How a small three-helix binder sits on an NTF2-like protein, and what changing it did

The target is a nuclear transport factor 2 family protein from Streptomyces inhibens, and the sequence used may be one domain of it. The binder is a minibinder of 78 residues. Every structure and every effect described here was computed from models, and none of it was measured at the bench.

The target sequence was: MPTEEIPAAQADLLHRMYEIFNTQDVDDLTRAEFHPDVDWPNVLEGKRIHGVDGVLAYWKRQFAVAHPLVRIEGMAAEQDGRIAVHVRQGLRDANGDHWSDGTIDHVYTFRDGKVAHMEVREGTGPA

The starting design was: DNEEKLKVIKEKMEKLEKYAEELSSFDYDDPEYREEYSEINEKLWEAAKELMKLVNDEDLSDELKRIILNFLEKFIGR

Backbone model:
């Protein structure tokens, strides 16, 4: 199986991004590492969010009512230079963490060393 | 009893999908729709909140909570 090469800095950033999402401490890393023109999905509303403040506001709406979790289960470089992160969605409550049966893909584009675009795609998992 | 709870869960999931579809059809560039958009957006988020609160409800079985989470998986947790 060919090993796709993901730059170490981008892989480290992605792991940190999911860690801060799970702890809900998102402001500093997101403001530092997202492109100012970041293009982010609002799958719930079927729309795109533009800009860091919009992404943070969207996440914080969720944090106000729940504790969503995402777990990285793999990463793969795409032929076009994007990075697919294979994730499992969860929710935390007073009794522990609950995880979905399937996975989804978060497909990232980086520009100028910063997160510029993400697309939610049906899960394909590691090939 | 689980059958009755499942029916309520499915009705809430259908409500969320209905509001999401309505929002996806809005023309964001038309300021006359701003108030209507805001009303439907609030209903959508209330429906999503209701489902997320049910996942936190200790009276639901793990099976029912998993059904809700599998439904929500692509909508939340980014």

In the starting model, helix 1 laid Leu16 on the target's Leu44 and Leu23 on its Glu45. Helix 2 crossed the same area. There the binder's own Leu44 touched target Leu44 and Glu45, Asn41 hydrogen-bonded to target Glu45 and Arg61, and Trp45 covered target Leu44, Tyr58, Arg61 and Gln62 while also hydrogen-bonding to Glu45. Further along, Met52 met target Val65 and Ala66. Helix 3 reached a more polar side, where Lys65 and Arg66 formed salt bridges with target Asp93 and Asp101, Asn70 hydrogen-bonded to Asp101, and Glu73 to Ser100. Leu69 rested among target Gly90, Leu91, His98 and Trp99. In the tail, Ile76 sat on target Gln62 and Leu91.

The first candidate carried the change L44M, in helix 2. With it introduced, the predicted verdict for binding was no real change, so the running best stayed as it was. Leu44 had touched target Leu44 and Glu45, and the methionine kept only the leucine. Trp45 also lost its hydrogen bond to target Glu45, and Lys65 its salt bridge with Asp93. A likely reason for the tie is that both side chains are greasy and similar in size, so the main contact survived.

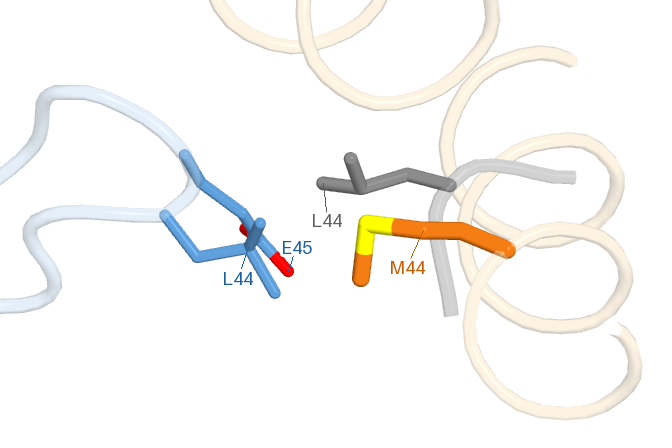
Close-up of L44M, with the old side chain in gray, the new one in orange, and target residues Leu44 and Glu45 in blue. Only one of the repeated predictions is pictured each time, with dashes for its possible hydrogen bonds; the text follows the consensus of the predictions, so the two can differ.

The next candidate was M52L, further along helix 2. Predicted binding with M52L worsened, and the starting design remained the running best. Met52 had rested on target Val65 and Ala66, whereas the leucine touched Ala66 and Leu91. Arg78, in the tail, also picked up contact with target Met17, including a hydrogen bond to its backbone. One greasy neighbor was traded for another, and the contacts don't say why that cost anything.

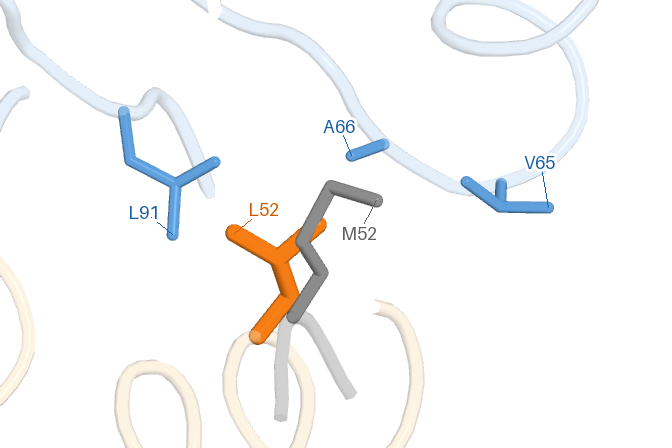
Close-up of M52L, with target residues Val65, Ala66 and Leu91.

Then came W45E, at the broad tryptophan of helix 2. When tested in the model, it was expected to come out behind the running best, which was kept. Trp45 had covered target Leu44, Tyr58, Arg61 and Gln62 and hydrogen-bonded to Glu45. With glutamate, the model found no trustworthy placement, so there were no new contacts to read. The probable trouble is that a small, negatively charged group replaced a large aromatic one, and did so beside the target's own Glu45.

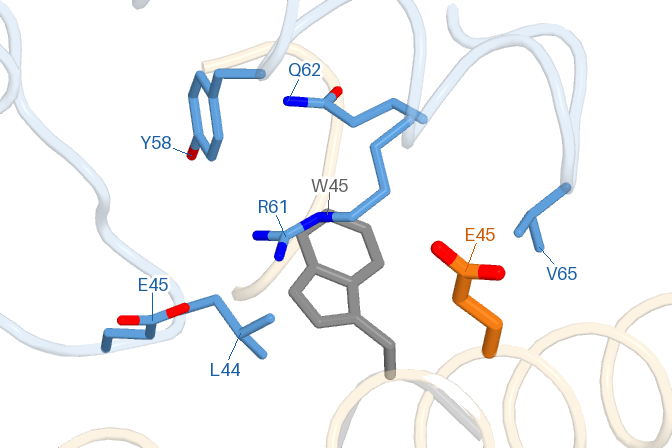
Close-up of W45E, with target residues Leu44, Glu45, Tyr58, Arg61, Gln62 and Val65.

I76K moved the work to the tail. When I76K was modeled, the complex with the target was predicted to be strongly destabilized, and the running best did not move. Ile76 had sat against target Gln62 and Leu91. The lysine version was not placed with any confidence. A charged side chain is probably a poor replacement for a greasy one next to Leu91.

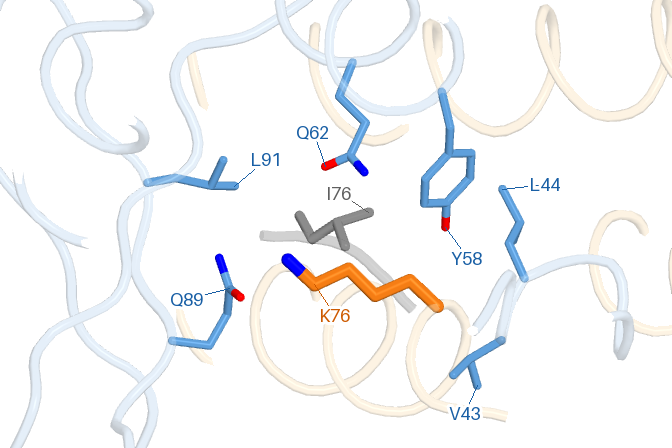
Close-up of I76K laid onto the earlier design's pose, with target residues Val43, Leu44, Tyr58, Gln62, Gln89 and Leu91.

The following candidate combined F26E + W45G + N70L, one change in a loop and one in each of helices 2 and 3. With all three introduced, the predicted verdict for binding was a large impairment, and nothing was carried forward. Phe26 had made no steady contact, Trp45 had its broad set, and Asn70 had hydrogen-bonded to target Asp101 and its backbone. None of the replacements was reliably positioned. Losing the tryptophan's bulk and the asparagine's polar group may both have hurt, but the blame can't be divided.

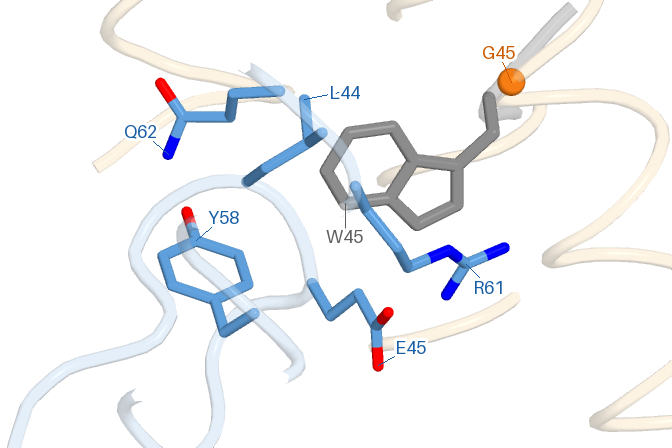
Close-up of W45G laid onto the earlier design's pose, with target residues Leu44, Glu45, Tyr58, Arg61 and Gln62.

Next was N56R + N70I + K74M, with one change late in helix 2 and two in helix 3. Predicted binding with this trio worsened greatly, and the running best stood. Asn56 had touched target Asp93, Asn70 had bonded to Asp101, and Lys74 had only grazed Val43. The new side chains had no dependable placement. Isoleucine can't hydrogen-bond through its side chain, which may have mattered at Asp101, though the three changes weren't separated.

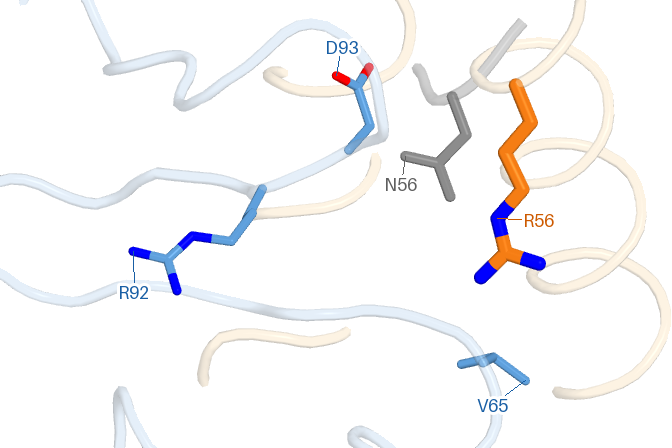
Close-up of N56R, with target residues Val65, Arg92 and Asp93.

L44H returned to the binder's Leu44. Tested in the model, it was expected to come out behind the running best, so the leucine stayed. The histidine still touched target Leu44 but not Glu45. Nearby, Asn41 lost its hydrogen bonds to target Glu45 and Arg61, and Trp45 lost its own to Glu45. Histidine is more polar than leucine or methionine, which probably suits a greasy contact less well.

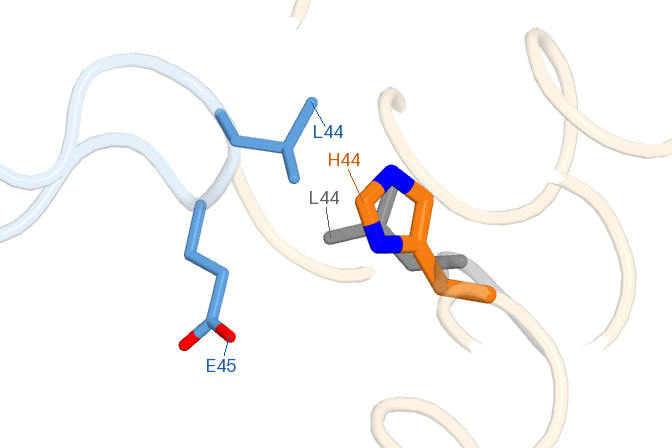
Close-up of L44H, with target residues Leu44 and Glu45.

Another triple followed, N56V + R66F + I76L, spread over helix 2, helix 3 and the tail. When the set was modeled, the complex with the target was predicted to be strongly destabilized, and it was dropped. Asn56 had touched target Asp93, Arg66 had held a salt bridge with Asp101, and Ile76 had covered Gln62 and Leu91. No replacement settled into a confident position. Phenylalanine has no charge to offer Asp101, a plausible part of the loss, but only a part.

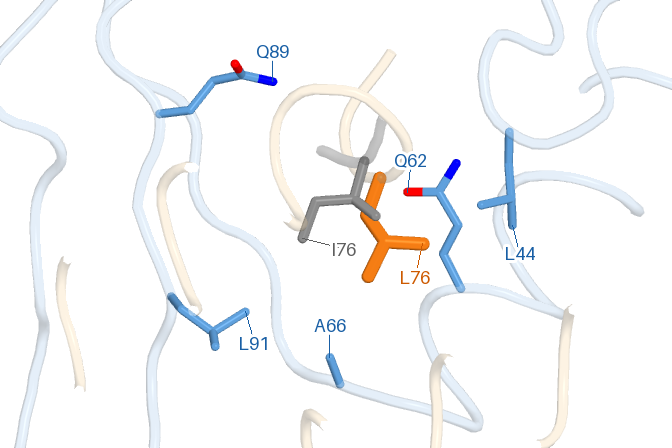
Close-up of I76L, with target residues Leu44, Gln62, Ala66, Gln89 and Leu91.

E73N was a single change in helix 3. With it introduced, the predicted verdict for binding was a large improvement, and E73N became the running best. Glu73 had touched target Gln89, Ser100 and Ile104, with a hydrogen bond to Ser100. Asn73 gave up that bond and Ile104, but hydrogen-bonded to Gln89 through both its side chain and its backbone. In helix 1, Ala20 now met target Leu44 and Ser24 met Glu45, while Trp45 lost its contacts with those two. A neutral polar group may simply suit Gln89 better than a charged one.

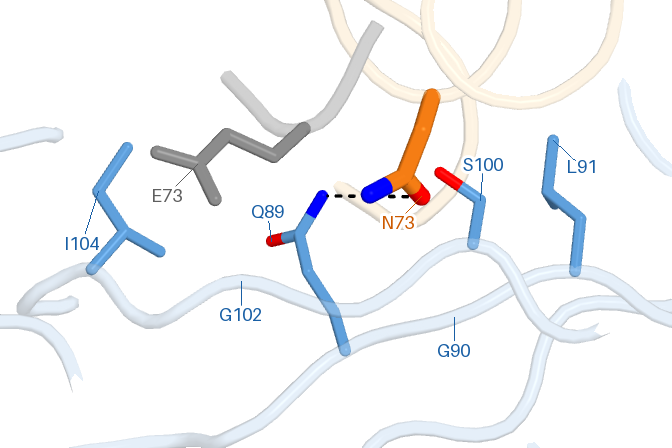
Close-up of E73N, with target residues Gln89, Gly90, Leu91, Ser100, Gly102 and Ile104.

On that new background came L69F, also in helix 3. Predicted binding with L69F worsened, and the E73N design was kept. Leucine and phenylalanine both touched target Leu91 and His98. Elsewhere Trp45 regained target Leu44, but Leu16 lost it, Ser24 lost Glu45 and Ala48 lost Val65. The larger ring apparently bought no extra contact at its own site.

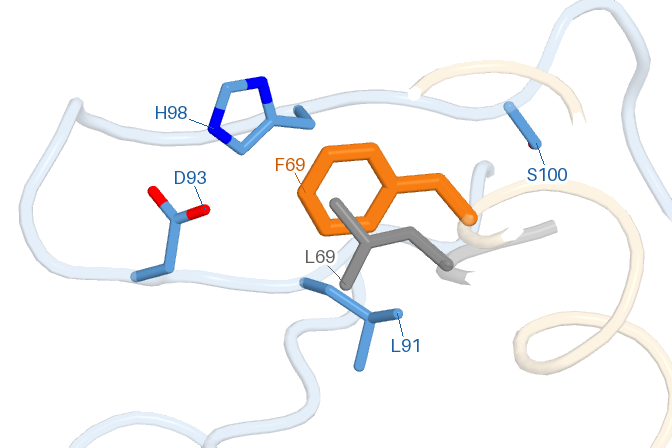
Close-up of L69F, with target residues Leu91, Asp93, His98 and Ser100.

L44H was then tried again, this time alongside Asn73. In the model it was expected to come out far behind the running best, which was unchanged. Both side chains touched target Leu44, but Leu16 and Ala20 lost that residue, and Leu23 lost a backbone hydrogen bond to Lys47. Tyr37 gained a bond to Lys47. The same inference holds: a more polar side chain seems ill suited to this greasy spot.

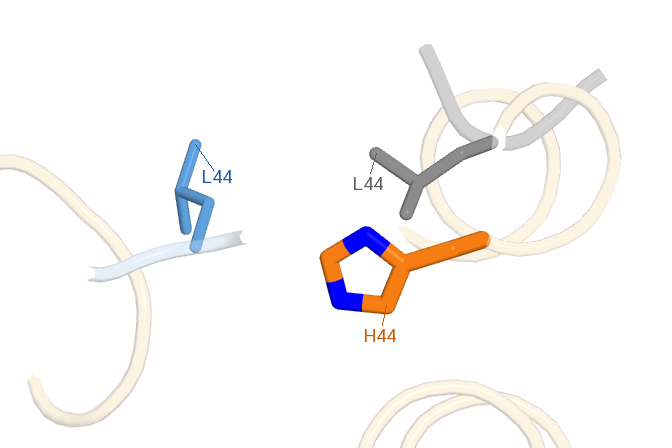
Close-up of L44H on the later design, with target residue Leu44.

A20H put a histidine in helix 1. When A20H was modeled, the complex with the target was predicted to be stabilized, and the change was carried forward beside E73N. Ala20 had only touched target Leu44, whereas the histidine side chain hydrogen-bonded to that residue's backbone. Trp45 regained target Leu44 and the binder's Leu44 regained Glu45, though Leu16 and Ser24 lost contacts. The likely gain is a polar group where alanine had none.

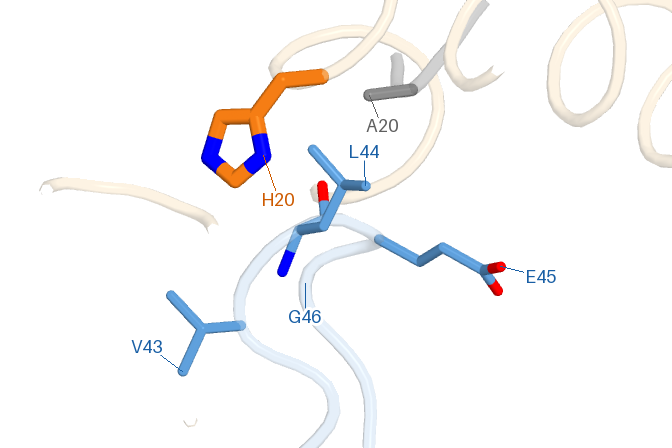
Close-up of A20H, with target residues Val43, Leu44, Glu45 and Gly46.

Next was N41S, in helix 2. With it introduced, the predicted verdict for binding was no real change, and Asn41 stayed. Asparagine had hydrogen-bonded to target Glu45 and Arg61, and the shorter serine kept only Glu45. Tyr37 added contact with Glu45 and Val55 with Asp93, which may have made up the difference.

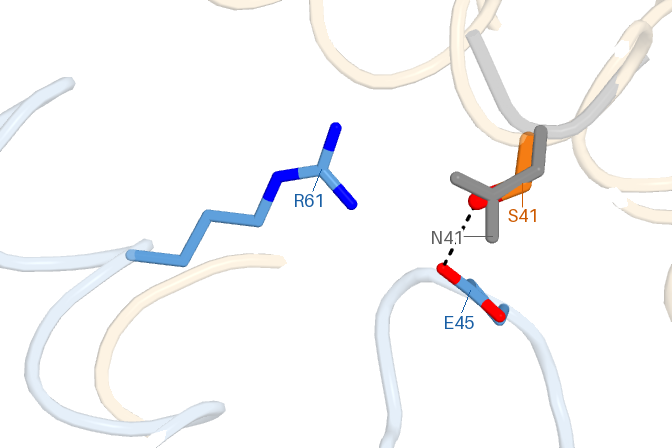
Close-up of N41S, with target residues Glu45 and Arg61.

D62L changed a helix 3 residue that had made no steady contact with the target. Predicted binding with D62L held about level, so the running best was retained. The leucine reached target His98, but Asn73 lost Gly90 and Leu91, and Ile76 lost Leu91. The gain and the losses may have cancelled.

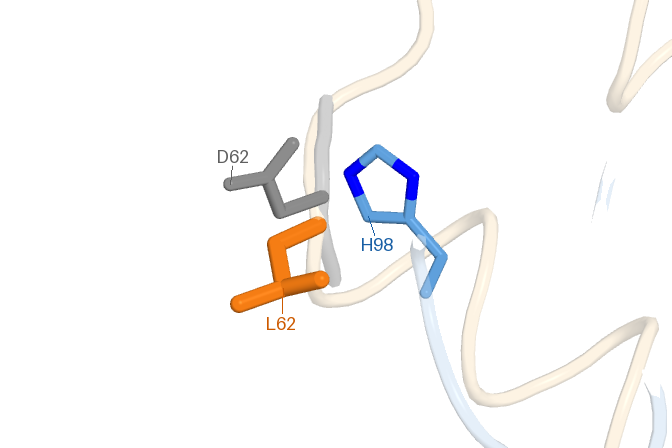
Close-up of D62L, with target residue His98.

Then came L69Y + F75Y + R78N, one change in helix 3, one at its end and one in the tail. Tested together, they were expected to come out ahead of the running best, and all three were carried forward. Leu69 had touched target Leu91 and Trp99, while Tyr69 met Leu91, Asp93 and His98 and hydrogen-bonded to Asp93, Asn95 and His98. Tyr75 kept Phe75's contact with target Leu44 and added a backbone-to-backbone bond. Arg78 had made only loose contacts, while Asn78 bonded to Tyr58 and to the backbone of Pro41, with its own backbone bonding to Trp59 and Gln62. Added polar groups probably helped, but no one change can be credited.

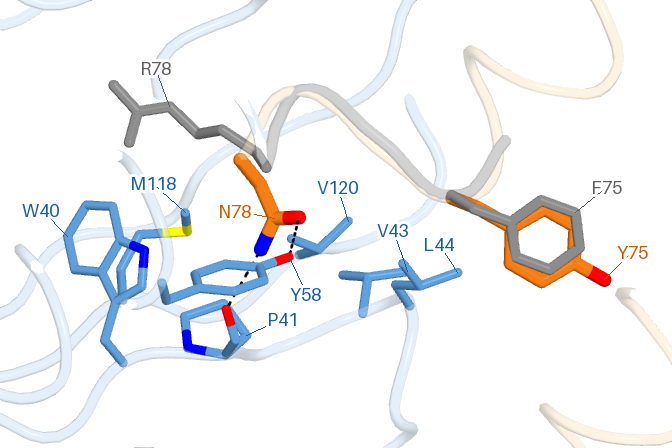
Close-up of R78N and F75Y, with target residues Trp40, Pro41, Val43, Leu44, Tyr58, Met118 and Val120.

The next candidate was Y33D + L44H + Y69L, two changes in helix 2 and one in helix 3. When it was modeled, the complex with the target was predicted to be strongly destabilized, and the running best was untouched. Position 33 made no steady contact before or after. His44 kept target Leu44 but lost Glu45, and Leu69 kept only Leu91, without the tyrosine's three hydrogen bonds. Losing those polar contacts probably contributed, though the changes came as a set.

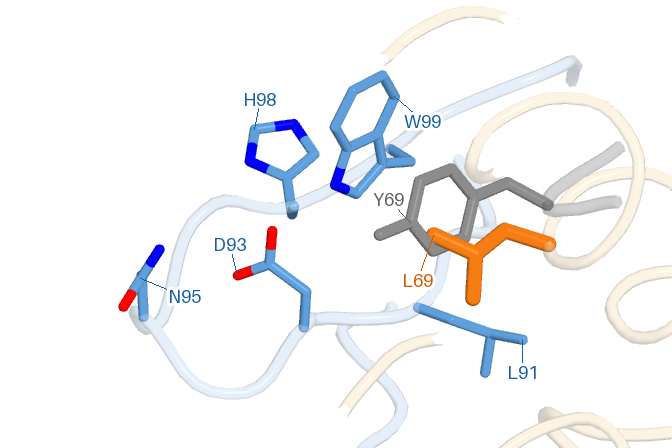
Close-up of Y69L, with target residues Leu91, Asp93, Asn95, His98 and Trp99.

That left the design carrying A20H + L69Y + E73N + F75Y + R78N as the overall best, predicted to be far better than the starting design.

The final sequence was: DNEEKLKVIKEKMEKLEKYHEELSSFDYDDPEYREEYSEINEKLWEAAKELMKLVNDEDLSDELKRIIYNFLNKYIGN

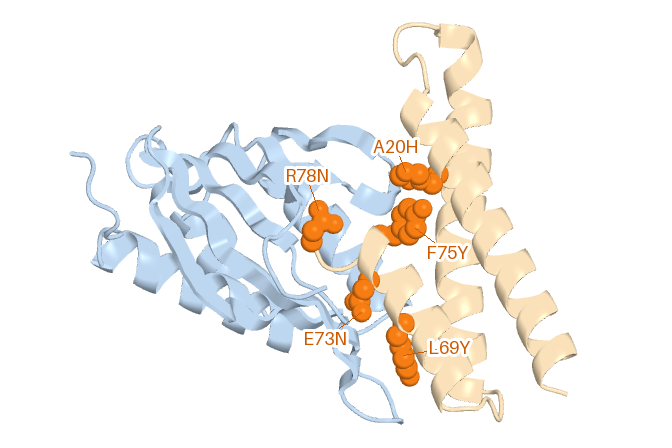
The whole final complex, with the target in pale blue, the binder in pale orange, and the side chains that differ from the start as orange spheres.

So what does this target want from a binder? Around its Leu44 and Glu45, the predictions favor a greasy side chain at binder position 44, where leucine and methionine scored alike and histidine lost both times it was tried alone. They favor keeping the broad tryptophan at 45, and a histidine at 20 that can reach the target's Leu44 backbone. Position 41 tolerated either asparagine or serine.

Toward target Gln89 and Ser100, they favor neutral asparagine at 73 over glutamate. Near Leu91, position 76 should stay greasy and avoid lysine; leucine there was tried only within a losing set. Methionine is favored over leucine at 52. At 69, tyrosine, with its ring and its polar group, looks best beside Asp93, Asn95 and His98, while phenylalanine fell short. Tyrosine's case, like those for Tyr75 and Asn78, rests on combined changes. So does the case for keeping Asn56, Arg66 and Asn70 near the target's Asp93 and Asp101, where greasy replacements appeared only in sets that lost badly.